The binder covers a mixed surface on a YbaK/aminoacyl-tRNA synthetase-associated domain-containing protein from Candidatus Doudnabacteria, where loops, strands and helices present a tyrosine, a nonpolar patch and several charged side chains. It is a 78-residue minibinder. Every structure and binding effect described here is computed rather than measured.

Target sequence: MPIAKNLEKLLKTNKIKYEVVEHRKVYTAFDAAQTQDIKETEVAKAVLLKGKKTMYLAVLPASNNCDFKALAKLVDDKVSIAKEKDINQKLKTKVGLIAPFGTLFKIPVVLDKKLLKNKKINLPAGSYTESIKISIKDYLKLENPTQGSFAVKKT

Starting binder: DLEYYISISDIRAFARSQGLDEEDVPGTFRAIADRYQLPLILVRIGGRNWYRMDEELYRILVDKYGEDLAKLFIPRNR

Predicted structure:
């Protein structure tokens, strides 16, 4: 199953170098990392947030949770996790495998700074069996995210 | 406080009854729990694997999958 068609187009149009990583069927970015012998700190996930002002795409290590107080302060908005209906209607993508590219959806990205410690990061790509690996430098150039600290360990 | 238990074998059987891949529904449970940052705990009871969750995740999953899934849960007092 290939990566999302709109993602492939975005990356090619912007001449972003990326590697497709094939793996067994998985349902979360964290699970995808387990199949690939990849450090958990190198794998990102995306969480769609609904705010009063707009929606936001929070991008953070797959092994972490969002601190909503920190996020609210960072974006100056009250935020909550978007419901599945919002994901289906706005993003038209698979639950748990949201590609962390706000440009695809015209949604601003908020990036946790822990991901900046990596040269390359692994990302869900709207596919149960394929993910992508790109440089953090290229990701930042493409997405120009608001950066902050909002990822915390799972309890 | 109630906790909700459902065996992995019952989830797989439910998936098959819906014409789905056996792993799609238990995998989706994990994806939903992760997205909402809700606990989903794998426990072994009586030689079987179960998911244990709180009411919030239970209600989300029942809303998604309907009464045929709901009837497979075992509620228990903490």
């Amino acid at each position: 199953m290939p990566i999302a068609k709109n993602l492939e187009k975005l990356l090619k149009t912007n001449k972003i170098k990326y590697e497709v990583v094939e793996h067994r069927k998985v349902y979360t970015a964290f699970d995808a990392a387990q199949t690939q012998d990849i450090k958990e700190t190198e794998v990102a996930k995306a969480v769609l947030l609904k705010g009063k002002k707009t929606m936001y795409l929070a991008v953070l290590p797959a092994s972490n949770n969002c601190d909503f107080k920190a996020l609210a302060k960072l974006v100056d908005d009250k935020v909550s996790i978007a419901k599945e209906k919002d994901i289906n209607q706005k993003l038209k993508t698979k639950v748990g495998l949201i590609a962390p590219f706000g440009t695809l959806f015209k949604i601003p990205v908020v990036l946790d700074k822990k991901l900046l410690k990596n040269k390359k990061i692994n990302l869900p790509a709207g596919s149960y069996t394929e993910s992508i690996k790109i440089s953090i430098k290229d990701y930042l150039k493409l997405e120009n995210p608001t950066q902050g600290s909002f990822a915390v360990k799972k309890t | 406080d109630l906790e909700y238990y459902i065996s992995i074998s019952d989830i797989r059987a439910f998936a098959r009854s819906q014409g789905l891949d056996e792993e799609d529904v238990p995998g989706t449970f994990r994806a939903i729990a992760d997205r909402y940052q809700l606990p989903l705990i794998l426990v072994r009871i009586g030689g079987r694997n179960w998911y244990r969750m709180d009411e919030e995740l239970y209600r989300i999953l029942v809303d998604k999958y309907g009464e045929d899934l709901a009837k497979l849960f075992i509620p228990r007092n903490r």

The binder initially makes contact through helix 2, the following loop and one residue of helix 3. Each step adds substitutions to the incumbent, the best design so far, and is judged against it.

Step 1 makes Ala31Pro and Arg35Lys in helix 2. Ala31 rests against target Tyr27, while Arg35 lies along target Ile81, Glu84, Ile87 and Val95 and hydrogen-bonds to the Ala82 backbone. With both in place, predicted binding is far weaker than for the incumbent. No reliable pose emerges. Proline may disrupt the helix, although its effect cannot be separated from that of lysine.

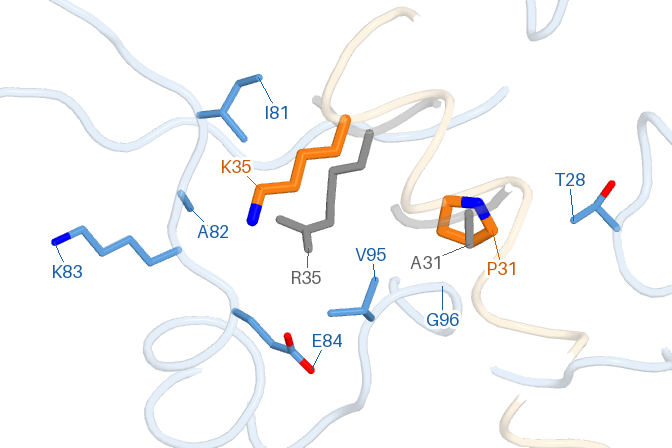
Ala31Pro and Arg35Lys, with old side chains gray, new ones orange and target residues, including Ile81, Glu84 and Val95, blue. Here and below, any dashes link polar atoms that lie close in one sampled model; the text follows the consensus of the predictions, so the two can differ.

Step 2 pairs Asp24Asn with Gln37Asn. Asp24, in helix 2, forms a salt bridge with target Lys25 and hydrogen-bonds to Tyr27. Gln37, in the loop, touches target Asn65, Cys66, Phe68 and Ile81 and hydrogen-bonds to the Cys66 backbone. Should both be made, recognition is expected to deteriorate sharply. The binder cannot be placed with confidence, perhaps because one substitution removes a charge and the other shortens an amide's reach.

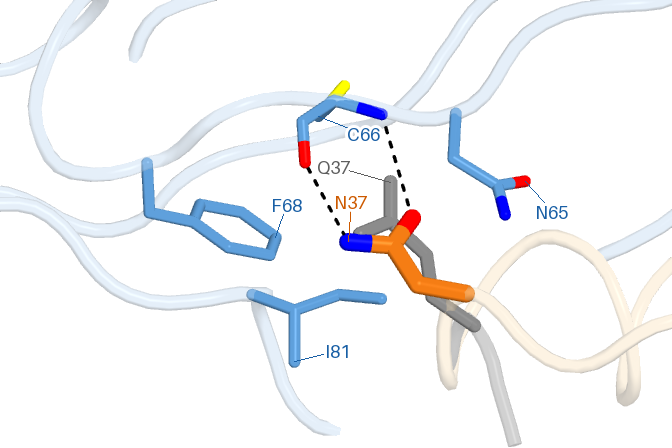
Gln37Asn beside target Asn65, Cys66, Phe68 and Ile81.

Step 3 introduces Glu23Tyr and Gly27Met at helix 2 positions that only graze target Tyr27. Predicted affinity is greatly diminished versus the incumbent. The binding geometry becomes uncertain, and added bulk may crowd the target's tyrosine loop.

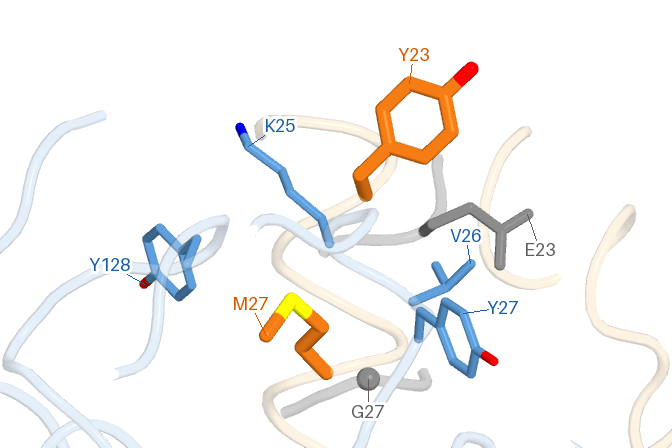
Glu23Tyr and Gly27Met near target Lys25, Tyr27 and Tyr128.

Step 4 combines Gln37His, at the contact with target Cys66, and Lys64Tyr, which replaces the helix 3 lysine salt-bridged to target Glu84. Once they are introduced, the design becomes a much weaker binder in the model. No dependable pose remains. Plausibly, the rings cannot reproduce the polar contacts of the flexible originals.

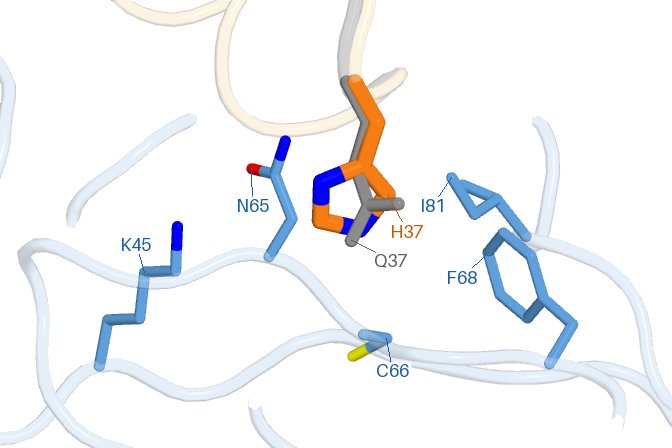
Gln37His overlaid on the incumbent's pose, near target Asn65, Cys66 and Phe68.

Step 5 makes Asp34Gly and Arg35Gly. Asp34 forms salt bridges from helix 2 to target Lys45 and Lys154, and Arg35 covers the nonpolar patch. According to the prediction, the pair makes the binder far worse at holding the target. Its position is unresolved, consistent with losing two contacting side chains and loosening the helix.

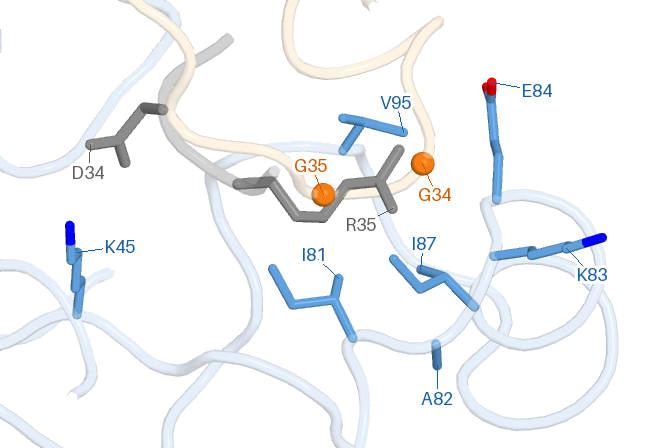
Asp34Gly and Arg35Gly overlaid on the incumbent's pose, near target Lys45, Ile81 and Val95.

Step 6 tests Gln37Ser and Lys64Arg, at the contacts with target Cys66 and Glu84. Against the target, the modelled variant performs far worse than the incumbent. It has no well-defined placement. Arginine keeps the positive charge, so the short serine is the likelier cause, though neither is tested alone.

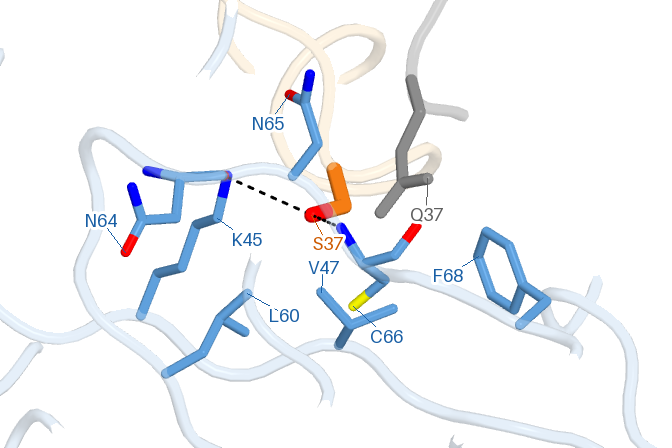
Gln37Ser with target Asn65, Cys66 and Phe68.

Step 7 applies Asp24Asn and Asp34Pro to the aspartates that pair with target Lys25, Lys45 and Lys154. With these in place, computed binding is much weaker than for the incumbent. No convincing complex forms, probably because both charges vanish and proline strains helix 2.

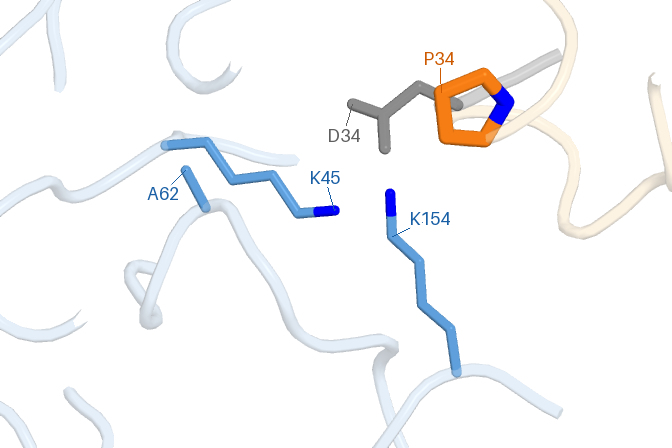
Asp34Pro overlaid on the incumbent's pose, near target Lys45, Ala62 and Lys154.

Step 8 joins Asp24Arg, facing target Lys25, with Gln37Asn, facing target Cys66. Should these be made, recognition is predicted to deteriorate severely. The new contacts cannot be assigned, but arginine may repel the lysine, and asparagine may fall short of the target backbone.

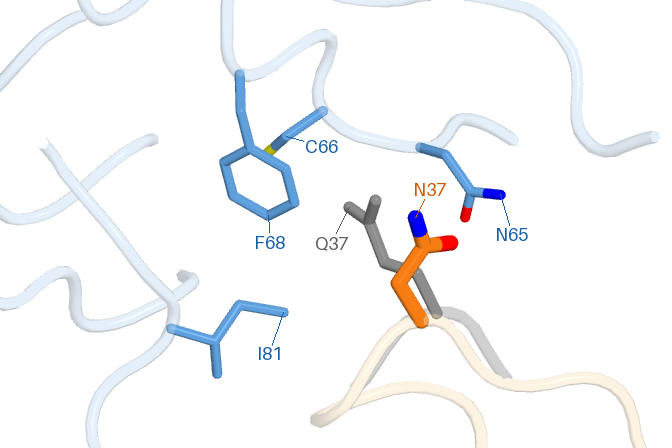
Gln37Asn overlaid on the incumbent's pose, near target Asn65, Cys66 and Ile81.

Step 9 alters the two lysine-binding aspartates through Asp24Gly and Asp34Glu. Computed affinity is diminished versus the incumbent, though less severely than in earlier steps. The pose is again uncertain. Glutamate retains the negative charge at position 34, which may limit the damage.

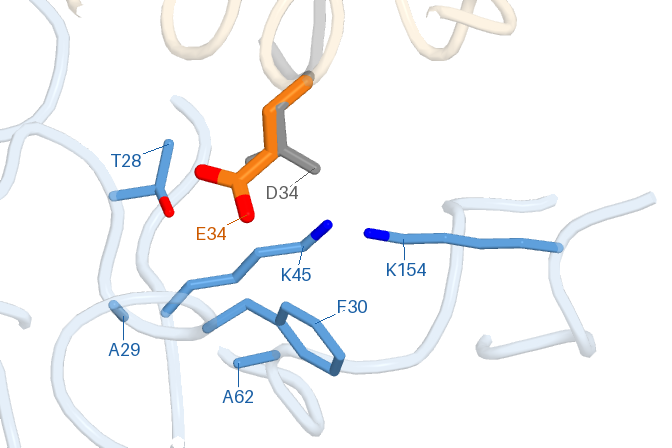
Asp34Glu near target Thr28, Lys45 and Lys154.

Step 10 makes Asp24Ala, at the contact with target Lys25 and Tyr27, and Arg30His, where helix 2 forms a salt bridge with target Asp31. Once both are introduced, the design is predicted to be a weaker binder. It lacks a trustworthy pose. Both salt bridges are probably lost, since alanine is neutral and histidine mostly so.

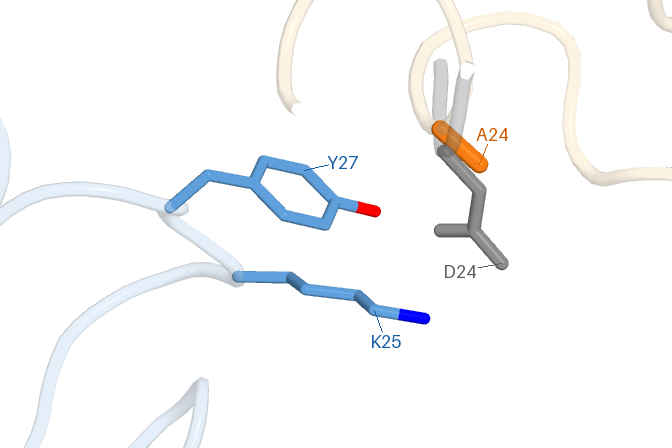
Asp24Ala beside target Lys25 and Tyr27.

Step 11 uses Arg30Thr and Asp34Tyr, replacing the partners of target Asp31, Lys45 and Lys154. According to the prediction, they leave the binder much worse at holding the target. No settled arrangement is found, which suggests that these complementary charges help position helix 2.

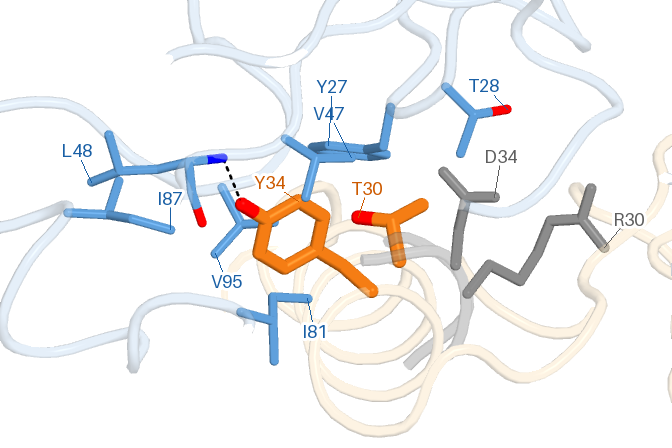
Arg30Thr and Asp34Tyr with target Tyr27, Val47, Ile81 and Val95.

Step 12 introduces Arg35Gln and Lys64His, where arginine spans the nonpolar patch and lysine pairs with target Glu84. In the model, the variant performs far better than the incumbent, and both substitutions are carried forward. Gln35 nestles against target Val47, Ile87 and Val95, while His64 lies against target Glu84 and hydrogen-bonds to it. Neutral glutamine may be easier than arginine to bury on this patch, and histidine keeps a polar link, but the gain belongs to the pair.

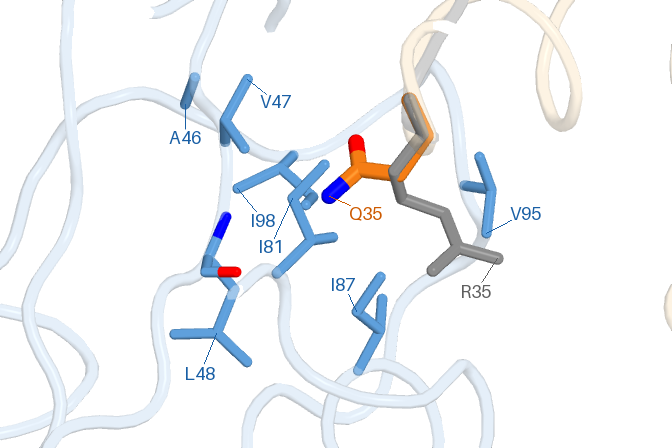
Arg35Gln among target Val47, Ile81, Ile87 and Val95.

Step 13 adds Gly27Phe and Asp34Gln to the new incumbent, in which Gly27 skims target Tyr27 and Asp34 bridges target Lys45 and Lys154. With both in place, predicted binding is far weaker. Phe27 contacts target Tyr27, Gly96, Leu97 and Tyr128, and Gln35 gains contacts with target Leu48 and Ile81. However, Gln34 scarcely reaches the lysines, and Asp24 loses a hydrogen bond to target Tyr27. The extra packing apparently cannot replace these polar interactions.

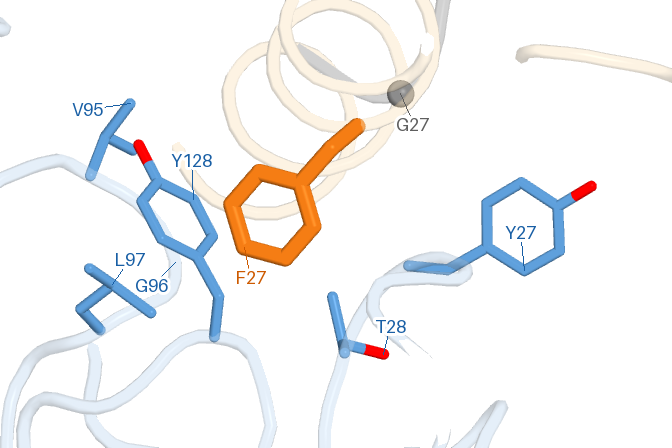
Gly27Phe near target Tyr27, Gly96, Leu97 and Tyr128.

Step 14 combines Glu23Asp, at the edge of target Tyr27, with Asp34Asn, at the lysine pair. Should both be made, recognition is expected to deteriorate greatly. Asp23 brushes target Lys25, and Asn34 touches target Lys45 without a salt bridge. The binder shifts, gaining some contacts but losing the salt bridges of its Asp24 and Arg30. Because asparagine nearly matches aspartate in size, the charge at position 34 may be what anchors the helix.

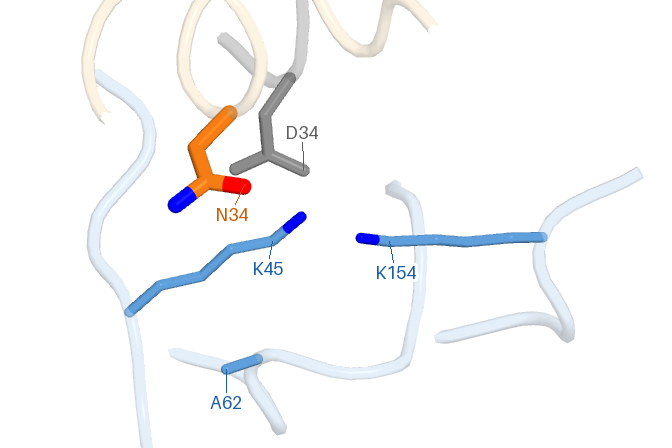
Asp34Asn beside target Lys45, Ala62 and Lys154.

Step 15 makes Pro26Ile in helix 2 and Leu38Glu in the loop, neither position being in sustained contact with the target. Predicted affinity is improved over the incumbent, and both are carried forward. The new residues also make no lasting contact, although Asp34 now rests against target Thr28. The contacts do not readily explain the gain; removing proline may steady the helix.

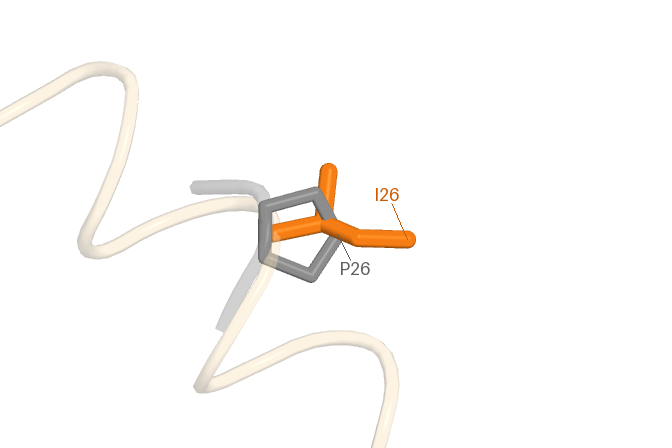
Pro26Ile, with no target residue close enough to be drawn.

Step 16 tests Glu23Leu and Ala31Met. Glu23 grazes target Tyr27, and Ala31 sits against target Tyr27 and Val95. Once they are introduced, the design becomes a far weaker binder by prediction. Leu23 remains peripheral, and Met31 additionally reaches target Gly96. Gln35 gains a hydrogen bond to the backbone of target Ala46 but leaves Ile87, suggesting that the larger methionine disturbs the neighbouring fit.

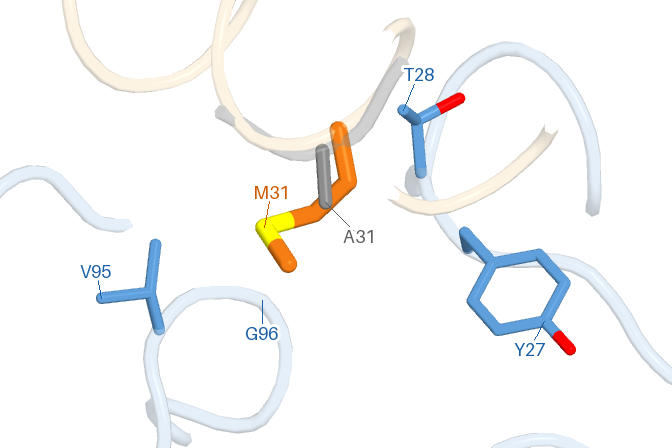
Ala31Met against target Tyr27, Val95 and Gly96.

The best design overall carries Pro26Ile, Arg35Gln, Leu38Glu and Lys64His. It is predicted to bind far better than the starting binder, with a confidently modelled interface.

Final binder: DLEYYISISDIRAFARSQGLDEEDVIGTFRAIADQYQEPLILVRIGGRNWYRMDEELYRILVDHYGEDLAKLFIPRNR

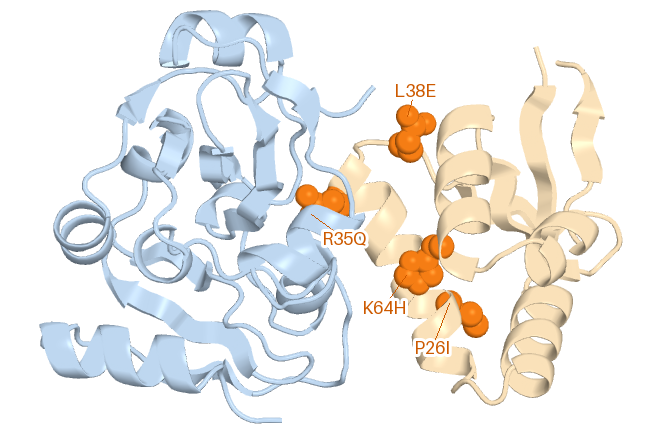
The final complex, with the target pale blue, the binder pale orange and side chains that differ from the start as orange spheres.

The predictions favor a helix that matches this target's charges: binder Asp24 against target Lys25 and Tyr27, binder Arg30 against target Asp31, and binder Asp34 against target Lys45 and Lys154. At the nonpolar patch they favor a small binder Ala31 and a neutral Gln35, with Ile32 on target Val95 and Tyr36 on target Ile81. Binder Gln37 supplies an amide long enough to reach the backbone of target Cys66, and binder His64 a hydrogen-bonding ring for target Glu84. Away from the interface, the binder's Ile26 and Glu38 are favored together.

Because substitutions come in pairs, these individual preferences remain inferences. The predictions disfavor adding proline or glycine to helix 2, neutralizing or reversing its salt-bridging charges, replacing Gln37, and placing bulky side chains at binder positions 23, 27 and 31, even where they add contacts.